Interviewer: One loop glutamate of our target, a YopX protein domain-containing protein, touches both CDR1 and CDR2 of the starting nanobody.

The target is: MIPKFRYWSNALQKVADVIAINFIKNEVTILPESTGYIVPLNEEYLMQSTGLFDKNGTEIFEGDIIKMRFPMDRRFIGRFKVIKDPVSPRIGLLDESLTTEVYDLYNYMPDYYEVAGNVFEEVVG

The starting nanobody is: QVQLVESGGGLVQVGGSLRLSCVVSGSVLRNYVMGWYRQAPGKRREMVADINTYGITKYAGSVKGRFTISRDNAKKTSYLQMNNVKPEDTGVYYCRLLQIRYYWGQGTQVTVSS

A model of the two together, with the target as the first chain:
């Protein structure tokens, strides 16, 4: 029930767990390893848990890239960015190489997908 | 903070043309989708056109062949060229950015007059 977040640390070039958000100071406390530190909050780097888990039990967050192999429909074989749909509580999937269409993750059993990365951890071209 | 600023709205005669622009200020991911949505009074906001970083597009059936979406990635800008406009094209046009979530502009009014 309590929301969980991760945060992209531009300084460390890695995704870190969030342990606190201070809305008055507009700051976030992140825990990249064993020591927490406070940085100014950039909402674009904040990623919320979906509450869903992949086939390996890995929790899925916004901005994660999942690898899917759904053999019954070729549109769902590939790598998909996890996004939040503004008009639905559903979790969206987007294959940016093929389409602008957002598909619903709930339509697929966890056996068909696993977390393969995150959009912030990709090399910027 | 990511912000979207629309421009180019206004009054246009039936059969005329109008070009809308939307500029993204702030940080963007390597890949993102820009789009245009519209809302007429008393109606739901509806998709008009989407375009991804690779130039792949999608259009609502009601505007296909008349409207063209394009983008300039260096300027973080999308454009909606509206040709042969009809009275039913009247409404508030919203720019939308999709990265890991949706962002919306403030909207720009387009009014088609006879």
């Amino acid at each position: 029930m309590i929301p969980k977040f991760r945060y992209w640390s531009n300084a460390l070039q890695k995704v870190a767990d969030v342990i606190a958000i201070n809305f008055i100071k507009n700051e976030v406390t992140i825990l990249p390893e064993s020591t927490g530190y406070i940085v100014p909050l950039n909402e674009e780097y904040l990623m919320q848990s979906t509450g869903l888990f992949d086939k390996n039990g890995t929790e899925i967050f916004e901005g994660d890239i999942i690898k899917m192999r759904f053999p019954m429909d070729r549109r769902f074989i590939g790598r998909f960015k996890v996004i939040k749909d503004p008009v639905s509580p559903r979790i969206g999937l987007l294959d940016e190489s093929l389409t602008t269409e957002v598909y619903d993750l709930y339509n697929y059993m966890p056996d068909y997908y696993e977390v393969a990365g995150n959009v912030f951890e990709e090399v910027v071209g | 903070q990511v912000q979207l600023v629309e421009s180019g709205g206004g009054l246009v005669q039936v059969g005329g043309s109008l070009r809308l622009s939307c500029v993204v200020s702030g940080s963007v991911l390597r890949n993102y989708v820009m789009g245009w949505y519209r809302q007429a009074p008393g109606k739901r906001r509806e998709m008009v056109a989407d375009i991804n970083t690779y130039g792949i597009t999608k259009y609502a059936g009601s505007v296909k062949g008349r409207f063209t979406i394009s983008r300039d990635n260096a300027k973080k800008t999308s454009y909606l060229q509206m040709n042969n406009v009809k009275p039913e094209d009247t409404g508030v046009y919203y720019c939308r950015l999709l990265q890991i979530r949706y962002y919306w502009g403030q909207g720009t009014q387009v009014t088609v007059s006879s």

What surrounds that glutamate?

Designer: Target Glu96 belongs to an acidic site that also offers a strand around Ile83 and hydrophobic helical residues, Val119 and Phe120. Numbering runs sequentially along each chain, without an antibody scheme. All structures and binding effects here are computed, not measured.

Interviewer: What does Arg30 to Lys do in the binder's CDR1?

Designer: Predicted binding is essentially unchanged, so the parent sequence keeps arginine. Either cationic side chain only grazes target Val124. A new salt bridge from binder Arg101 to target Glu44 brings no evident benefit.

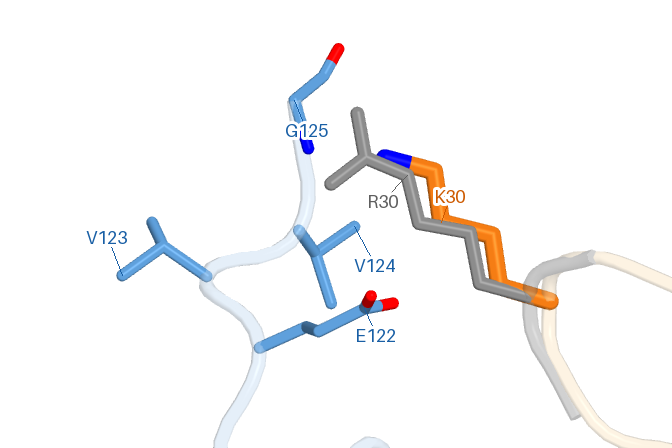
Arg30 to Lys, with the old side chain gray, the new one orange, and target Glu122, Val123, Val124 and Gly125 blue. Here and below, any dashes link polar atoms that lie close in one sampled model; a bond that most other predictions lack is treated as absent in the text.

Interviewer: And Asn31 to Thr, next door?

Designer: That is a predicted gain, and Thr31 enters the parent sequence. Threonine keeps asparagine's backbone hydrogen bond to target Lys81 and its hydrogen bond to Glu96. It lies less snugly against Glu96 but adds a bond to Lys81, suggesting that a short hydroxyl side chain suits this charged pair.

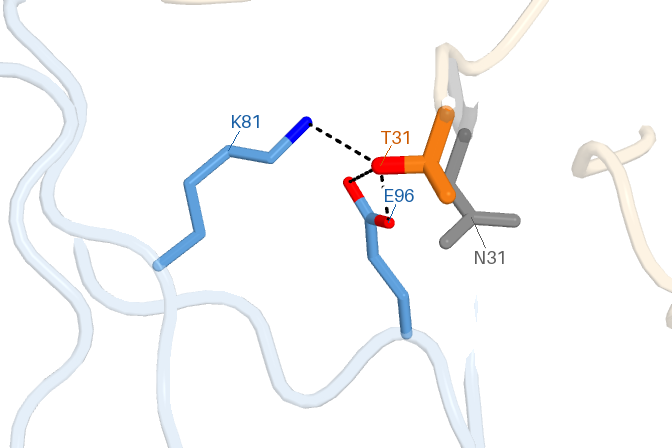
Asn31 to Thr beside target Lys81 and Glu96.

Interviewer: How does Tyr102 to Leu fare in CDR3?

Designer: The variant is predicted to bind worse, so tyrosine stays. Its ring rests against target loop residues Asp85 and Pro86, whereas leucine hardly reaches Pro86. Binder Tyr103 also loses its hydrogen bond to target Glu44. A broad ring probably covers this loop better.

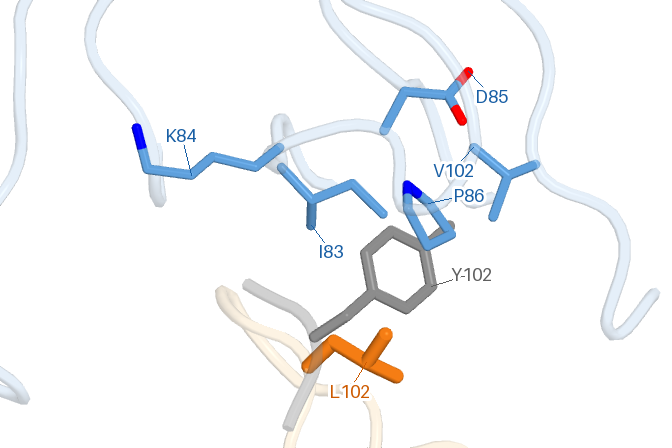
Tyr102 to Leu near target Ile83, Lys84, Asp85 and Pro86.

Interviewer: What about Tyr32 to Gly in CDR1 with Asn52 to Ser in CDR2?

Designer: The pair is computed to be favorable, and both carry forward. Tyr32 has no lasting target contact, while the glycine backbone hydrogen-bonds to target Glu96. Ser52 preserves asparagine's bond to the Glu96 backbone and leans on that residue instead of target Thr100.

Elsewhere, the binder's Thr53 backbone bonds to Glu96 and its Val28 meets target Tyr45 and Phe120, although its Thr31 loses hydrogen bonds and its Arg30 a salt bridge. Smaller residues may let the loops settle differently, but this variant cannot apportion the credit.

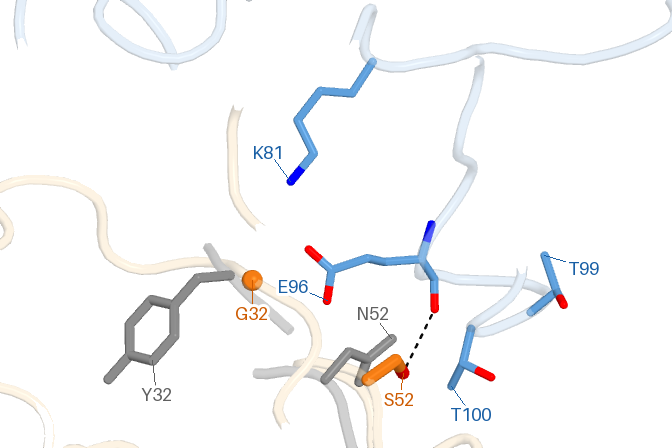
Tyr32 to Gly and Asn52 to Ser with target Lys81, Glu96, Thr99 and Thr100.

Interviewer: What follows from Gln99 to Ser in CDR3?

Designer: A predicted loss, so glutamine remains. It only skims target Lys81 and Ile83 here, while serine makes a backbone hydrogen bond to Lys81 and binder Val33 reaches target Leu94. The contacts do not explain this result.

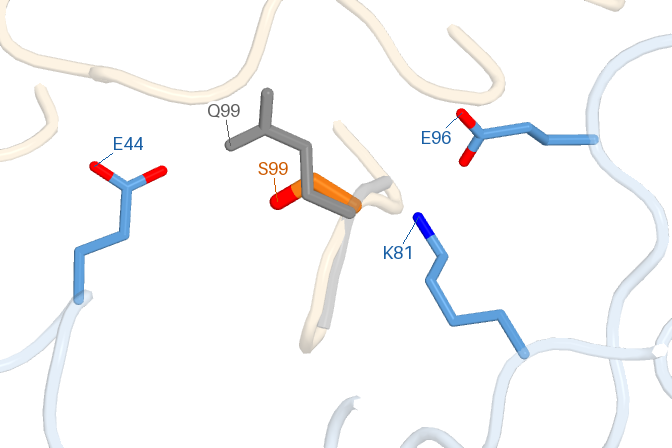
Gln99 to Ser with target Glu44, Lys81 and Glu96.

Interviewer: Suppose Val28 to Ile in CDR1 accompanies Ser52 to Asn in CDR2?

Designer: Together they are computed to be unfavorable, and neither is kept. Isoleucine adds target Trp8 to valine's aromatic partners, and asparagine adds a bond to the target's Thr99 backbone. However, binder Ile56, Leu98 and Tyr102 lose contact with target Thr99, Leu94 and Pro86, respectively. Extra bulk may unsettle the wider fit.

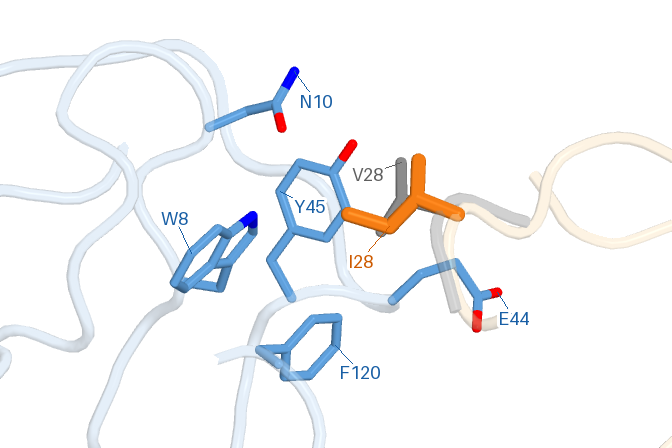
Val28 to Ile among target Trp8, Tyr45 and Phe120.

Interviewer: And Tyr54 to Phe in CDR2?

Designer: It is computed to be neutral, and the parent sequence stands. Both rings lie against target Glu96 and Ser97, so the hydroxyl appears dispensable.

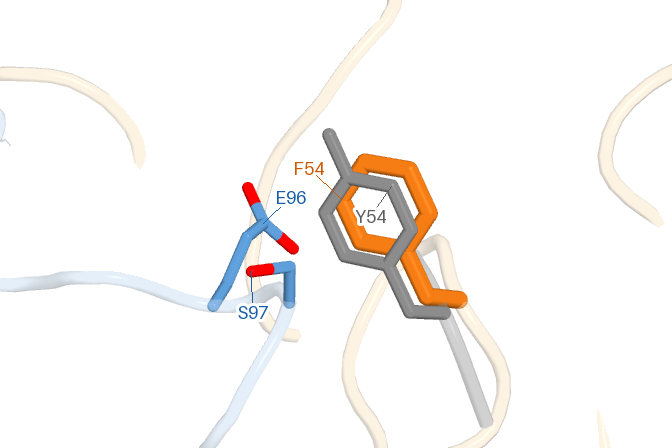
Tyr54 to Phe beside target Glu96 and Ser97.

Interviewer: How about Gly32 to Ala in CDR1 plus Ile51 to Leu in CDR2?

Designer: This variant is predicted to bind worse and is set aside. Alanine lacks glycine's backbone bond to target Glu96, while either residue at binder position 51 just brushes target Thr100. Binder Val28 also leaves target Tyr45 and Phe120, and binder Leu29 leaves target Val119. The added methyl may displace CDR1, though the leucine could contribute.

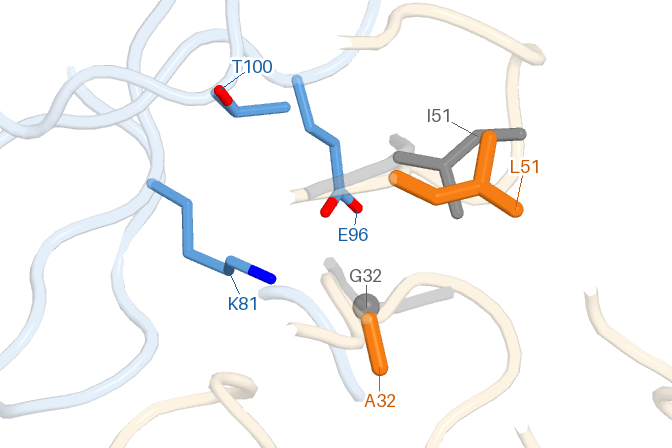
Gly32 to Ala and Ile51 to Leu with target Lys81, Glu96 and Thr100.

Interviewer: What does Thr31 to Leu give in CDR1?

Designer: A large predicted loss, so threonine stays. In this parent sequence it only lightly touches target Lys81, Glu96 and Val124, and leucine merely grazes Glu96. The same hydrophobic contacts of binder Val28 and Leu29 disappear again, suggesting that a larger, nonpolar residue beside these charges shifts the loop.

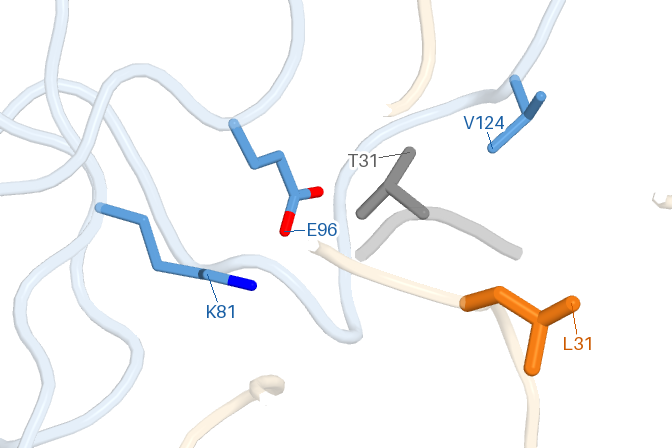
Thr31 to Leu near target Lys81, Glu96 and Val124.

Interviewer: And Gly32 to Tyr in CDR1 with Tyr54 to Asn in CDR2?

Designer: That combination is computed to be strongly unfavorable and is dropped. Tyr32 keeps the backbone bond to target Glu96, but Asn54 scarcely reaches Glu96 and Ser97, which the ring covers. Binder Val28 loses its aromatic partners, even as binder Thr31 regains hydrogen bonds. Either substitution could be responsible.

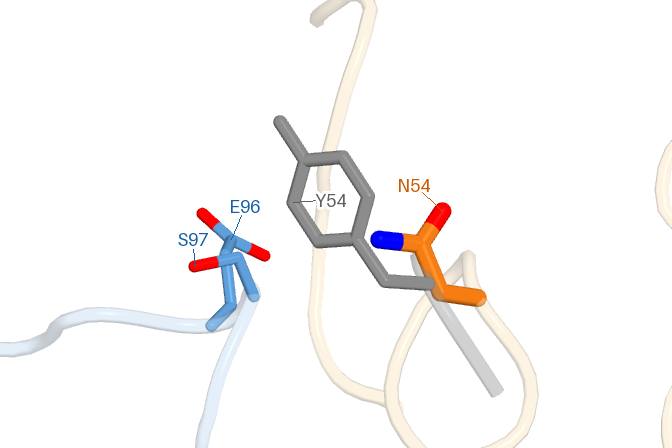
Tyr54 to Asn beside target Glu96 and Ser97.

Interviewer: What happens with Ile56 to Thr in CDR2?

Designer: The variant is predicted to bind worse, so isoleucine is retained. Threonine trades close contact with target Leu98 and Thr99 for a hydrogen bond to that leucine's backbone, and binder Lys58 fits less closely against target Glu101. Nonpolar coverage seems more valuable here than the new bond.

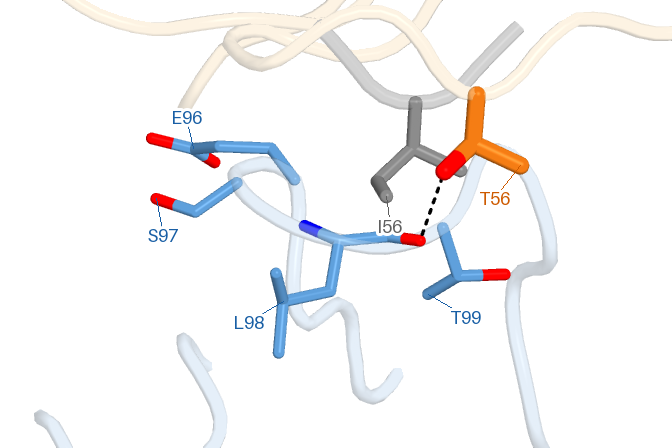
Ile56 to Thr alongside target Glu96, Ser97, Leu98 and Thr99.

Interviewer: And Ile100 to Thr in CDR3?

Designer: It brings a predicted gain and joins the parent sequence. Both residues sit against target Gly63 and share a backbone-to-backbone hydrogen bond with target Lys84. Threonine also contacts and hydrogen-bonds to target Glu62, plausibly because its hydroxyl offers the carboxylate a donor that isoleucine lacks. Nearby, binder Arg101 replaces binder Tyr102 against target Pro86, and the Tyr102 backbone bonds to target Asp85.

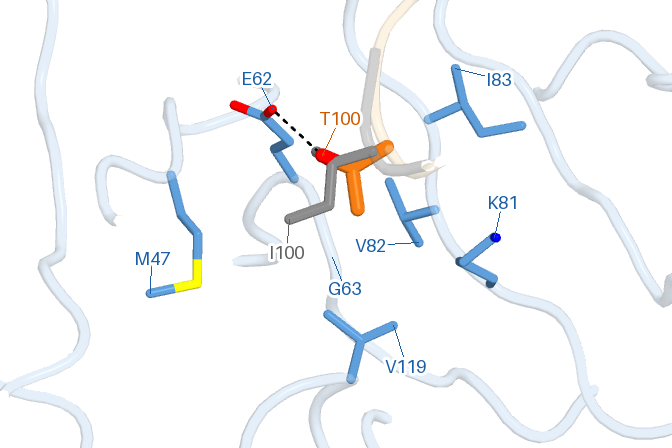
Ile100 to Thr with target Glu62, Gly63, Ile83 and Val119.

Interviewer: How does Asp50 to Pro turn out in CDR2?

Designer: It is computed to be unfavorable, leaving aspartate in place. Both residues touch target Thr100, but the newly acquired CDR3 contacts with target Pro86 and Asp85 vanish. Proline restricts the backbone and lacks an amide hydrogen, so the cost may be indirect.

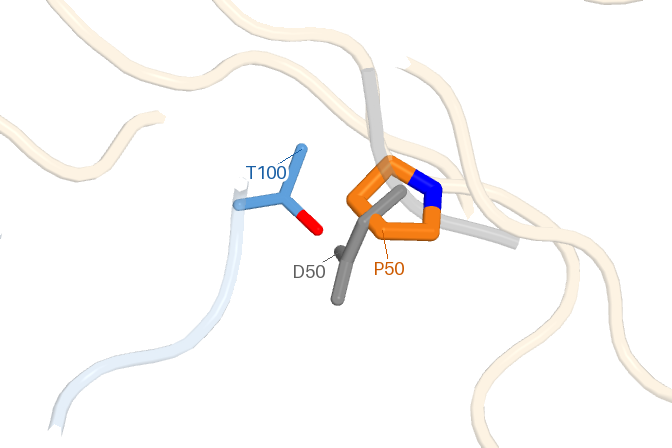
Asp50 to Pro beside target Thr100.

Interviewer: What about Arg101 to Ser in CDR3?

Designer: That is a predicted loss, and arginine stays. It forms a salt bridge with target Glu62, hydrogen-bonds to the target backbone at Glu43 and Leu46, and rests against Pro86. Serine manages only a glancing contact with target Lys84. This acidic region apparently rewards arginine's reach and charge.

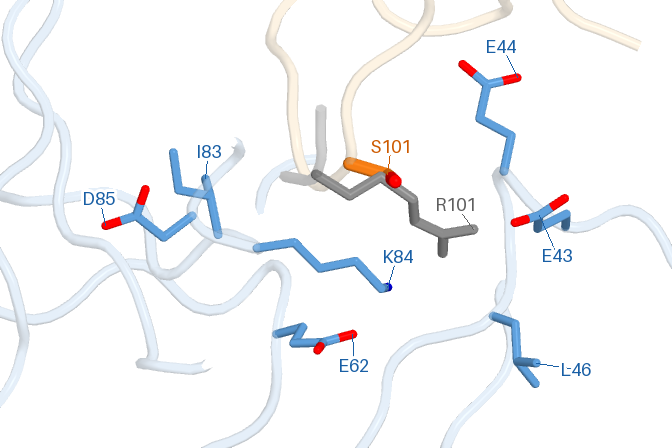
Arg101 to Ser among target Glu43, Leu46, Glu62 and Lys84.

Interviewer: And Ser52 to Lys with Tyr54 to Asn, both in CDR2?

Designer: The variant is predicted to bind far worse, and neither substitution is adopted. Lysine keeps serine's contacts with target Glu96 and reaches target Thr100, but binder Val33 and Asp50 lose that threonine, and binder Ile56 loses target Leu98. Asn54 again gives up the ring's coverage. Crowding and the missing ring may both matter.

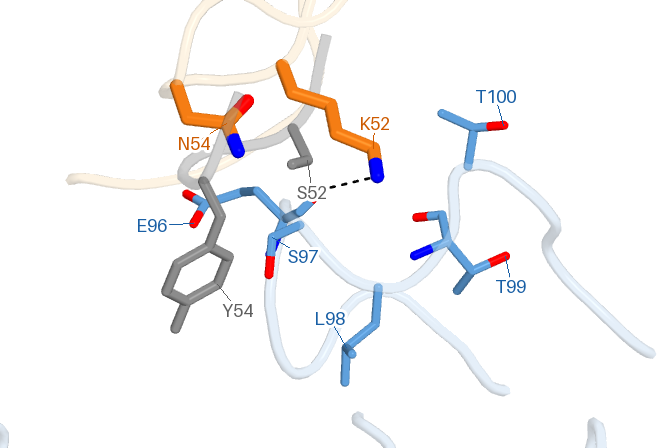
Ser52 to Lys and Tyr54 to Asn along target Glu96 through Thr100.

Interviewer: What does Gly32 to Tyr do by itself in CDR1?

Designer: It produces a large predicted loss, so glycine remains. The backbone bond to target Glu96 survives, and binder Thr31 gains a bond there, but binder Thr53 and Tyr102 lose hydrogen bonds to target Glu96 and Asp85, respectively. Glycine's advantage therefore probably lies in its size or backbone freedom, beyond its own hydrogen bond.

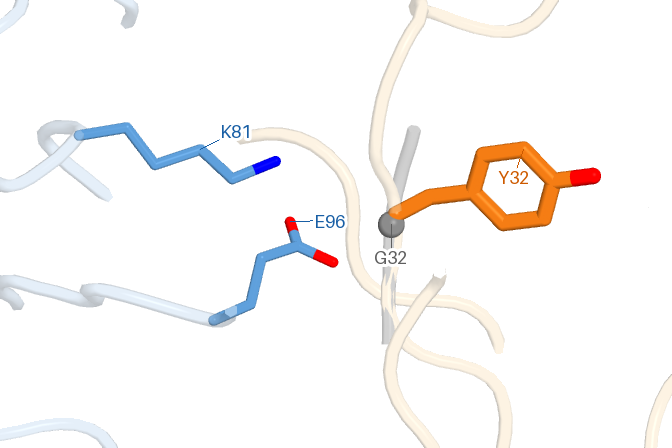
Gly32 to Tyr near target Lys81 and Glu96.

Interviewer: Which design comes out best overall?

Designer: The one carrying Asn31 to Thr, Tyr32 to Gly, Asn52 to Ser and Ile100 to Thr. It is predicted to bind far better than the starting nanobody, with a confidently modelled interface.

Its sequence is: QVQLVESGGGLVQVGGSLRLSCVVSGSVLRTGVMGWYRQAPGKRREMVADISTYGITKYAGSVKGRFTISRDNAKKTSYLQMNNVKPEDTGVYYCRLLQTRYYWGQGTQVTVSS

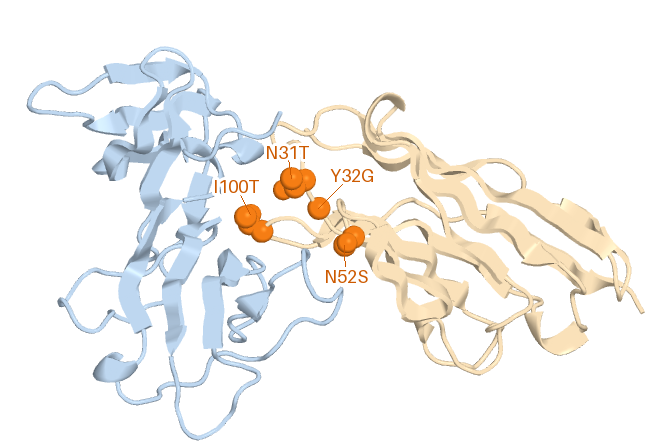
The whole final complex, with the target pale blue, the binder pale orange, and side chains that differ from the start as orange spheres.

Interviewer: What does this target want from a binder?

Designer: Around target Glu96, the predictions favor compact binder residues: Thr31, Gly32 and, less certainly because it never changes alone, Ser52. Along the same target loop they favor an aromatic ring at binder position 54 and nonpolar isoleucine at 56. Binder Val28 and Leu29 cover the hydrophobic patch of target Tyr45, Val119 and Phe120.

In CDR3, the predictions favor the Thr100 hydroxyl and the long, cationic Arg101 facing target Glu62, with the Tyr102 ring against target Asp85. They disfavor bulk at binder positions 31 and 32, proline at 50, and serine at 99 or 101. An added hydrogen bond looks most useful when the surrounding fit survives: the same isoleucine-to-threonine substitution is a predicted gain at binder position 100 and a predicted loss at 56.